# Editing a nanobody against a DUF3379 domain-containing protein

The target is a DUF3379 domain-containing protein from Lachnospiraceae, and the sequence used may represent just one domain. Its binding site spans helical surfaces and adjoining loops, mixing aromatic and aliphatic side chains with polar and basic ones.

Target sequence: MEETYVITTDGIMKKDEASGSVVREISTKEELEDLIERIPYIQTLQAPNSKFRKERYQMALDECDDIEWVKIIKSVYLRMKEKRYDEFEVEYADRAKAFLYKEIAIRFEIPFGEVEEFLNKTIQKGLKEF

Starting nanobody (VHH): QVQLVETGGGLVQAGGSLRLSCVASGGTLIILIMGWFRQAPGKERDFVAGININDGDTYYQDSVKGRFTISRDNAKNTVYLQMNSLKPEDTAVYYCKALVSTDRNGKDIKDVWGRGTLVTVSS

Predicted structure:
Amino acid sequence: MEETYVITTDGIMKKDEASGSVVREISTKEELEDLIERIPYIQTLQAPNSKFRKERYQMALDECDDIEWVKIIKSVYLRMKEKRYDEFEVEYADRAKAFLYKEIAIRFEIPFGEVEEFLNKTIQKGLKEF
Amino acid sequence: QVQLVETGGGLVQAGGSLRLSCVASGGTLIILIMGWFRQAPGKERDFVAGININDGDTYYQDSVKGRFTISRDNAKNTVYLQMNSLKPEDTAVYYCKALVSTDRNGKDIKDVWGRGTLVTVSS
């Protein structure tokens, strides 16, 4: 029997504790499994400058959509790896992780702090079969 | 439609090196990952190495790790496999593979294969 958790503008919480601003229920485990397999293939967000990039990240975050959250996380990761990020980008990545990793933590029953390692291992295993 | 052309195969002595190239051409599809598989006589086609075209992350089969290096030149739509310390067990037909998509969300992924290039490592 599925536990009822919802996404709100203030975070993920149980449906009976939520007030007002419910956007949607969190994704099912099956939807998240499909998403995880897709992560290597989701392309990053492109922007010509920092102002447009911030606006693009905000628009993506506001969609409350798993794929859009992945785009933010991957975009910031790549720019940090290349040492060309702006400080605001870390905040947006952390906000996207706060939603996406929480869904994964709930559905896969793992601690929030272990989600990133879990994702990296799962993705690496799948990529050897590309 | 994307097409893959491999070059660089040949005969080499054990302990030697070869560099394979795979050039992608044609099509409007987004190339997501490129990589190499190999097929020895009487065996199934096995993964060797792959590279994510967007972020440059690389992946290797354990048996080639430390000896083979995959790299990319996105300006030329080319992926390279540098093969060092070659062994007779590396003898195979090497195939380039690409995963391609029609969108940026990683949906509708399709495989494209090259024709292969023969690598023979003599003892």
């Amino acid at each position: 029997m599925e536990e009822t958790y919802v996404i709100t503008t203030d975070g993920i919480m149980k449906k009976d504790e939520a007030s007002g601003s419910v956007v949607r229920e969190i994704s099912t485990k099956e939807e998240l499994e499909d998403l995880i397999e897709r992560i290597p293939y989701i392309q990053t967000l492109q922007a010509p400058n920092s102002k447009f990039r911030k606006e693009r990240y905000q628009m993506a975050l506001d969609e409350c959509d798993d794929i859009e959250w992945v785009k933010i996380i991957k975009s910031v990761y790549l720019r940090m790896k290349e040492k060309r990020y702006d400080e605001f980008e870390v905040e947006y990545a952390d906000r996207a992780k706060a939603f996406l990793y929480k869904e994964i933590a709930i559905r896969f029953e793992i601690p929030f702090g272990e989600v990133e390692e879990f994702l990296n291992k799962t993705i690496q295993k799948g990529l050897k079969e590309f | 439609q994307v097409q893959l052309v491999e070059t660089g195969g040949g005969l080499v002595q054990a302990g030697g090196s070869l560099r394979l190239s795979c050039v992608a051409s044609g099509g409007t599809l987004i190339i997501l990952i490129m990589g190499w598989f190999r097929q020895a006589p009487g065996k199934e086609r096995d993964f060797v190495a792959g590279i994510n075209i967007n972020d440059g992350d690389t992946y290797y089969q354990d048996s080639v790790k430390g000896r083979f290096t995959i790299s990319r030149d996105n300006a030329k739509n080319t992926v390279y496999l540098q093969m060092n310390s070659l062994k007779p067990e590396d003898t195979a037909v090497y195939y380039c593979k690409a995963l391609v998509s029609t969108d940026r969300n990683g949906k509708d992924i399709k495989d494209v294969w090259g024709r292969g290039t023969l690598v023979t490592v003599s003892s």

All structures and outcomes here were computed, not measured. Residues are numbered sequentially along each chain, without an antibody numbering scheme. Each variant was made from, and compared with, the best design so far, called the template.

## 1. N54E

The N54E edit was predicted to boost affinity greatly. In CDR2, Asn54 had only grazed target Gln43, Thr44 and Leu78. Glu54 lay against Gln43 and Thr44 and hydrogen-bonded to Thr44's backbone and side chain, probably helped by its longer reach and its carboxylate, a good acceptor. This variant became the template.

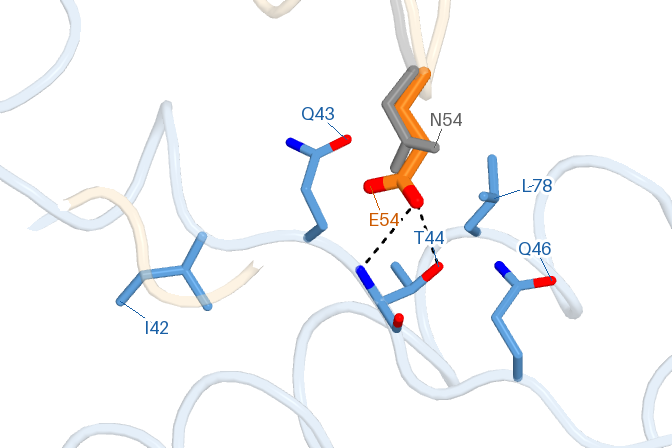
N54E beside target Gln43, Thr44 and Leu78, with the old side chain gray, the new one orange and target residues blue. Only one of the repeated predictions is pictured each time, with dashes for its possible hydrogen bonds; only those that persist from model to model count as bonds in the text.

## 2. D55K, G56W and R104T

Computed for D55K, G56W and R104T together: much weaker binding. In CDR2, Lys55 lost its predecessor's backbone hydrogen bond to target Lys81 and approached target Lys74, a potentially repulsive pairing. Trp56, like the glycine, made no lasting contact. In CDR3, Thr104 exchanged contacts with target Thr44 and Gln46 for a hydrogen bond to Lys71. No single edit could be blamed, and the template stood.

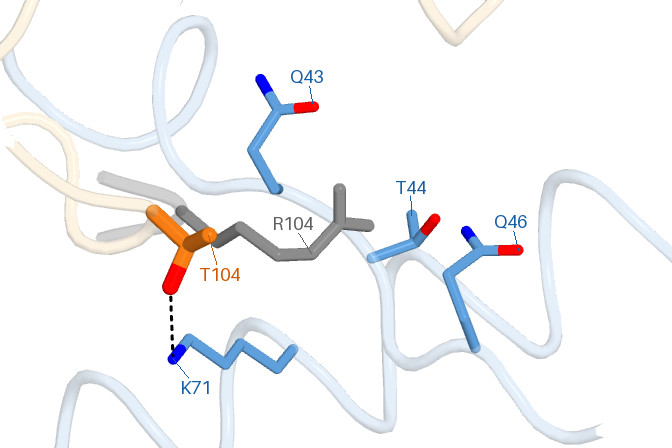
R104T with target Gln43, Thr44, Gln46 and Lys71.

## 3. K107R

According to the prediction, the K107R variant bound about as well as the template. Lys107 in CDR3 had rested against target Arg38, and Arg107 kept a positive charge near that residue. The edit was not retained at this point.

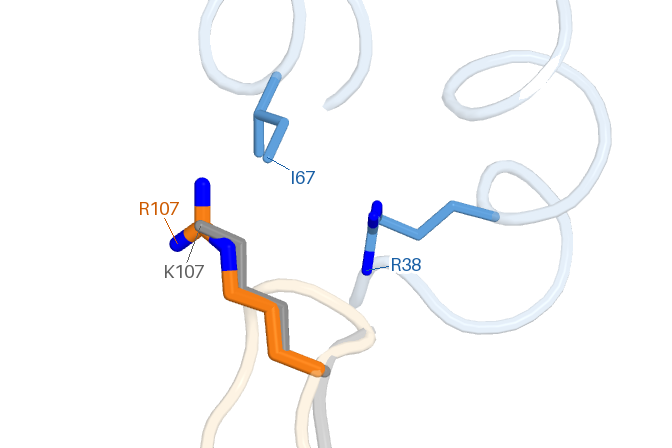
K107R with target Arg38 and Ile67.

## 4. Y59G

The Y59G edit left the binder's modelled hold neither clearly tighter nor looser. Tyr59 in CDR2 had leaned on target Leu127, which glycine scarcely reached, suggesting that the ring contributed little. The template was unchanged.

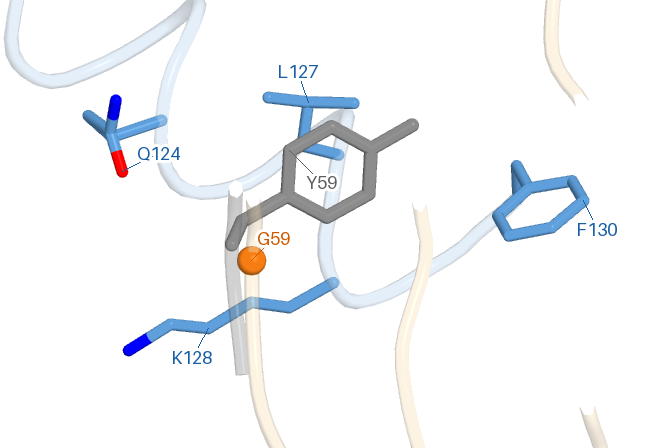
Y59G with target Gln124, Leu127, Lys128 and Phe130.

## 5. G106P

The G106P variant was expected to bind far less tightly than the template. Gly106 in CDR3 had made a backbone hydrogen bond to target Arg38, whereas Pro106 merely brushed target Tyr41. Binder Arg104 also lost its backbone pairing with target Gln43, so proline's rigid ring may have distorted the loop. The edit was discarded.

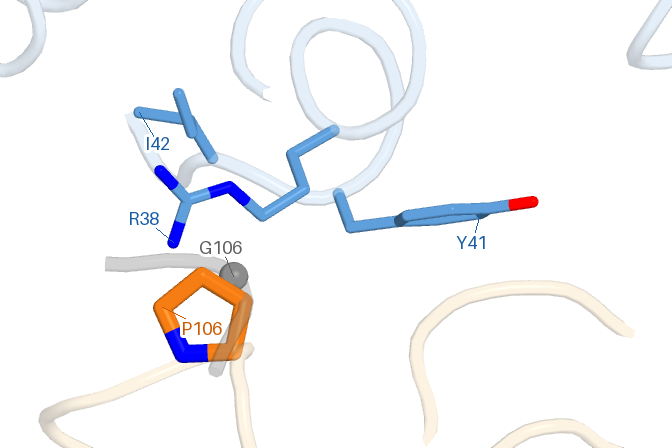
G106P with target Arg38, Tyr41 and Ile42.

## 6. G106A and K107R

Together, G106A and K107R raised predicted affinity. Ala106 replaced glycine's hydrogen bond with packing against target Arg38 and Tyr41, while Arg107 again sat near Arg38. Binder Asp57 also gained a hydrogen bond to target Tyr77. Because K107R alone had been neutral, the gain probably came from alanine's methyl group filling a small space. Both edits entered the template.

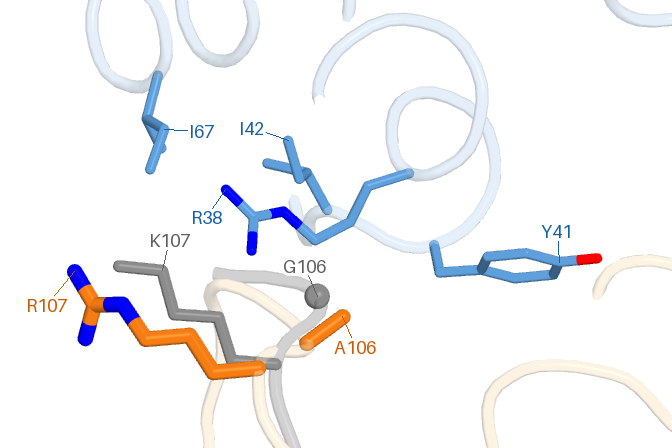
G106A and K107R with target Arg38, Tyr41, Ile42 and Ile67.

## 7. I33F and R107M

Computed for I33F with R107M: far weaker binding, in a different pose. Ile33 in CDR1 had touched target Tyr41 and Phe130, but Phe33 kept only Phe130. Residue 107 left target Arg38 for Ile39, Ile73, Lys74 and Tyr77. The larger ring may have fitted poorly, though neither edit was tested alone. Both were dropped.

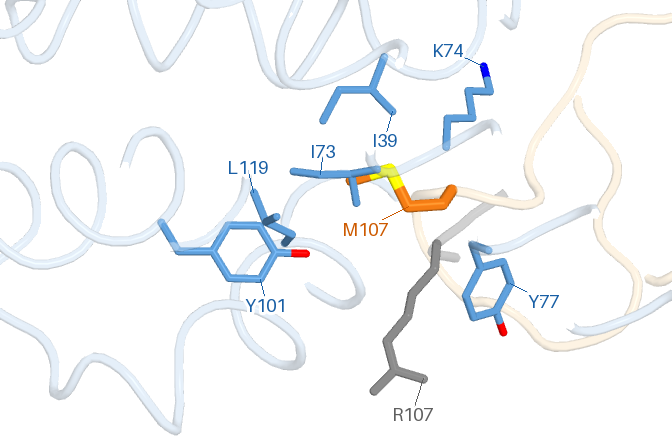
R107M near target Ile39, Ile73, Lys74 and Tyr77, with the old binder laid onto the new pose.

## 8. E54H

According to the prediction, the E54H variant bound much worse than the template. His54 hydrogen-bonded to target Gln43 but abandoned Thr44, and binder Asp55 and Asp57 lost their hydrogen bonds to target Lys81 and Tyr77. Like asparagine, histidine apparently could not reproduce glutamate's grip on Thr44. Glu54 stayed.

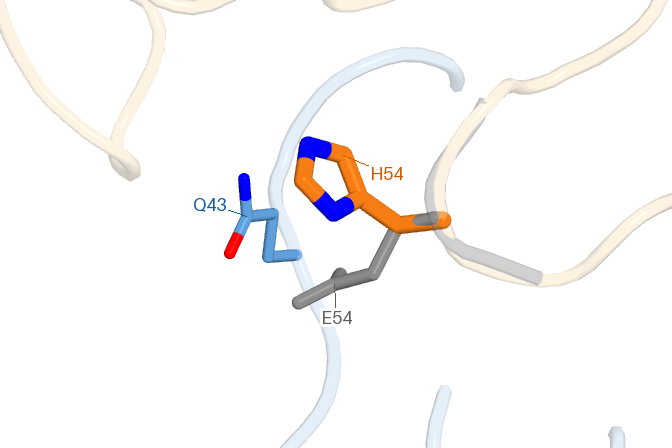
E54H beside target Gln43, with the old binder laid onto the new pose.

## 9. I109T

With I109T, the computed hold on the target was essentially unchanged. The smaller, polar Thr109 in CDR3 lost isoleucine's contact with target Tyr41, and binder Leu99 lost touch with target Phe130. Both contacts seemed dispensable here, but the template kept Ile109.

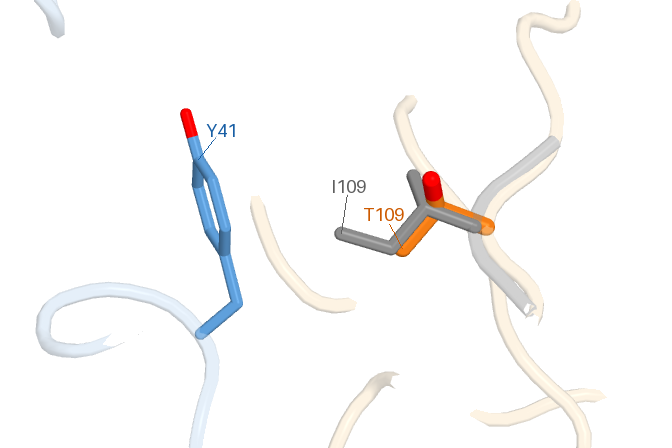
I109T with target Tyr41.

## 10. A106Q

The A106Q variant was modelled as binding far less tightly than the template. It could not be placed reliably on the target, so its contacts were unknown. Glutamine was plausibly too large for the space alanine occupied against target Arg38 and Tyr41. Ala106 remained.

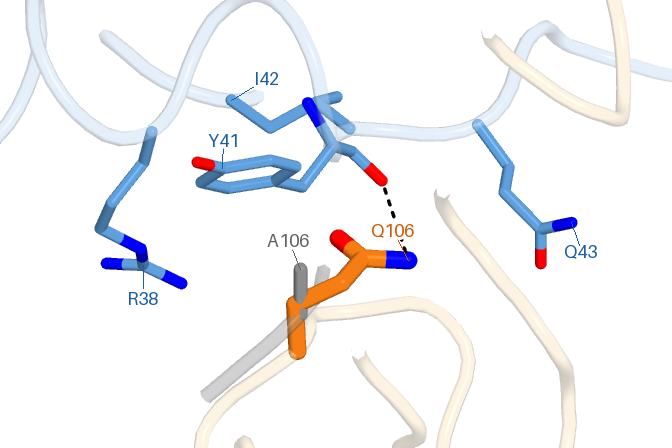
A106Q with target Arg38, Tyr41, Ile42 and Gln43.

## 11. Y59Q and A106Q

The Y59Q and A106Q edits severely compromised predicted affinity. The pose shifted, and Gln106 left target Arg38 and Tyr41 for Ile42, Gln43 and Lys71. Gln59 kept target Leu127 but traded Phe130 for Lys128. Since A106Q had been harmful alone, it was the likelier cause. Neither edit was kept.

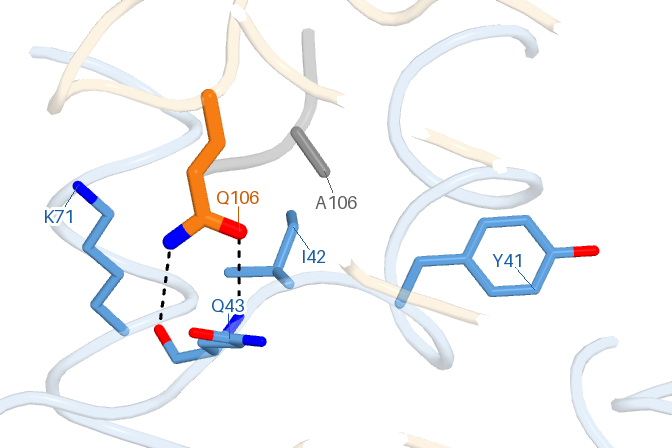
A106Q near target Tyr41, Ile42, Gln43 and Lys71, with the old binder laid onto the new pose.

## 12. L32N, L99R and R104S

Computed for L32N, L99R and R104S together: weaker binding. Asn32 in CDR1 and Arg99 in CDR3 each gained hydrogen bonding to target Tyr41, although residue 32 lost target Gln43. Ser104, like threonine earlier, gave up target Thr44 and Gln46 and bonded to Lys71. The new polar contacts apparently did not repay the loss of the leucines and arginine, and the template stood.

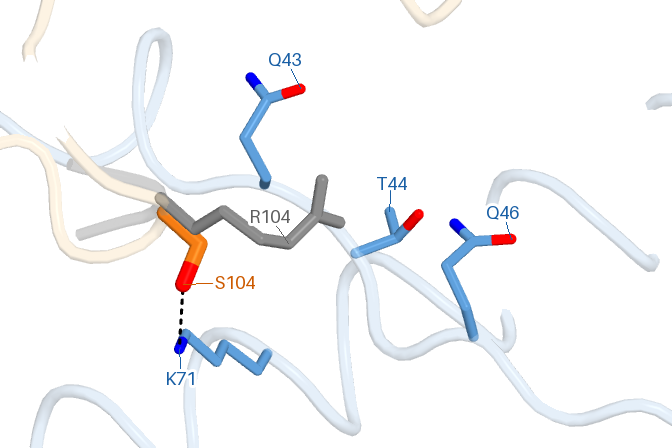
R104S with target Gln43, Thr44, Gln46 and Lys71.

## 13. L99E and A106D

According to the prediction, the variant with L99E and A106D bound far worse than the template. Both residues had lain against target Tyr41. In a new pose, Glu99 formed a salt bridge with target Arg84, and Asp106 hydrogen-bonded to target Thr44. Burying carboxylates against an aromatic surface is costly, which may explain the move. The pair was rejected.

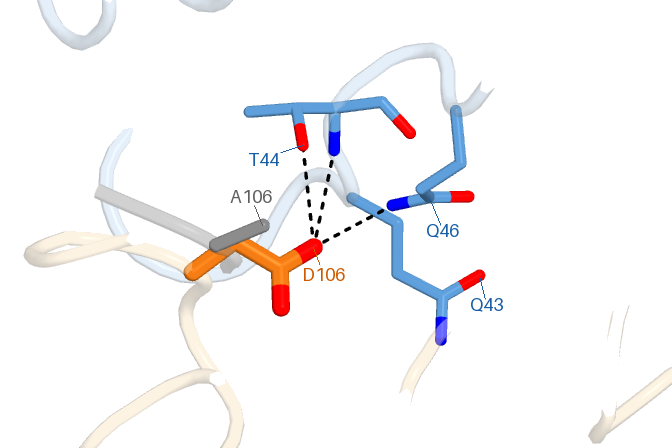
A106D near target Gln43, Thr44 and Gln46, with the old binder laid onto the new pose.

## 14. L32K, Y59N and R104Y

The edits L32K, Y59N and R104Y made the modelled hold much looser. Lys32 hydrogen-bonded to the backbone of target Tyr41 but lost Gln43, and Asn59 left target Leu127 and Phe130 for Lys128. Tyr104 retained the backbone pairing with target Gln43 but lost Thr44 and Gln46. Their separate effects were unresolved, and none was carried forward.

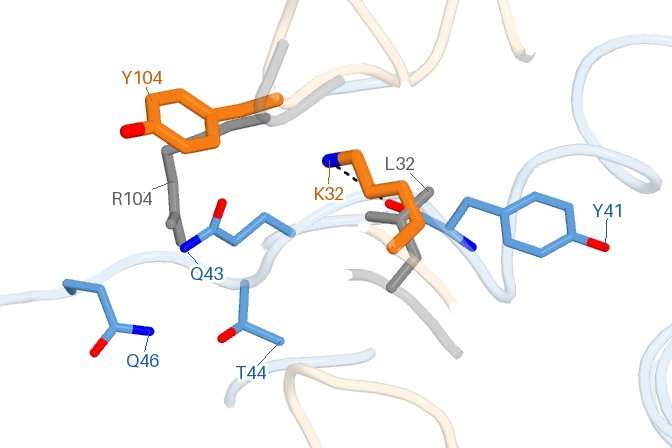
R104Y and L32K with target Tyr41, Gln43, Thr44 and Gln46.

## 15. G35K, G50Y and D57G

The variant with G35K, G50Y and D57G was expected to bind much less tightly than the template. Gly35 in CDR1 and Gly50 in CDR2 had skimmed target Phe130. Lys35 now pressed against it and Tyr50 met target Leu127, while binder Ile33 and Phe47 lost Phe130, suggesting crowding. Gly57 also forfeited the salt bridge to target Lys81 and the hydrogen bond to Tyr77. The template was retained.

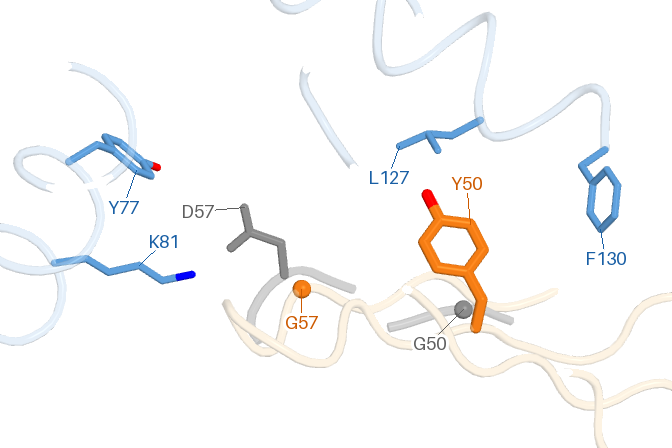
D57G and G50Y with target Tyr77, Lys81, Leu127 and Phe130.

## 16. K97M

The K97M edit sharply reduced predicted affinity, and no dependable pose emerged. Lys97 in CDR3 had lain against Phe130, the last residue of the target sequence, and hydrogen-bonded to its backbone. Methionine is similar in size but lacks the charged amino group, suggesting that this polar interaction mattered. Lys97 stayed.

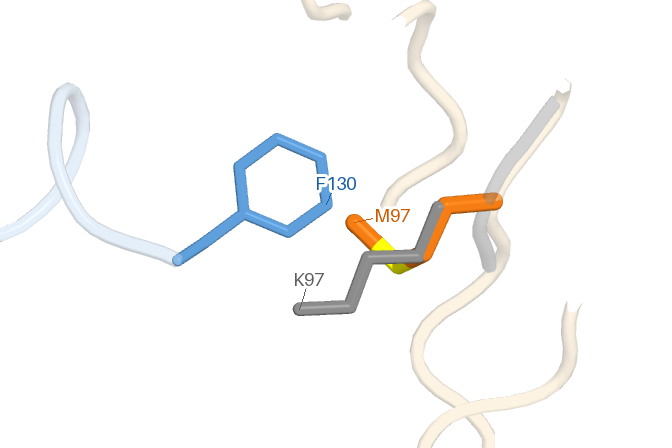
K97M beside target Phe130, with the variant laid onto the earlier design's pose.

## 17. N52L, I53W and T102D

Computed for N52L, I53W and T102D together: tighter binding. In CDR2, Asn52 had hydrogen-bonded to the backbone of target Pro40, whereas Leu52 nestled against Pro40, Tyr41 and Leu127. Residues 53 (CDR2) and 102 (CDR3) made no persistent target contact before or after. Leucine's fit to this nonpolar patch was a plausible explanation, but it was not tested alone. All three edits were kept.

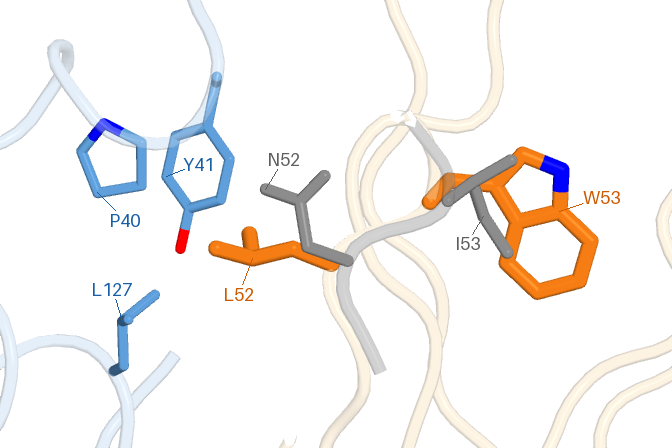
N52L and I53W with target Pro40, Tyr41 and Leu127.

## The final design and the target's preferences

Variant 17 was the best overall, with a confidently modelled interface and far stronger predicted binding than the starting nanobody. It carried N52L, I53W, N54E, T102D, G106A and K107R.

Final sequence: QVQLVETGGGLVQAGGSLRLSCVASGGTLIILIMGWFRQAPGKERDFVAGILWEDGDTYYQDSVKGRFTISRDNAKNTVYLQMNSLKPEDTAVYYCKALVSDDRNARDIKDVWGRGTLVTVSS

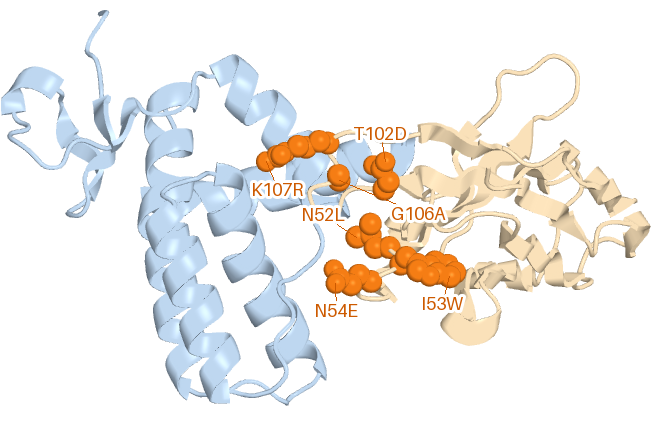
The final complex, with the target pale blue, the binder pale orange and side chains that differ from the start as orange spheres.

The predictions favored a largely nonpolar cover over target Tyr41 and Phe130, supplied by binder Leu32, Ile33 and Leu99 and framework Phe37 and Phe47, with Leu52 probably extending it. Position 106 did best with a small side chain, alanine, against target Arg38 and Tyr41.

Around this core, the best-supported polar choices were glutamate at 54 for target Thr44 and lysine at 97 for the Phe130 backbone. Combined edits gave weaker support for keeping Arg104 along target Gln43 and Thr44, and Asp55 and Asp57 near target Lys81. Positions 59, 107 and 109 tolerated the single edits tried.

The predictions argued against proline or glutamine at 106, histidine at 54 and methionine at 97. Less certainly, they discouraged bulk at 33, 35 and 50, and polar or charged replacements for the nonpolar residues 32, 99 and 106 facing target Tyr41.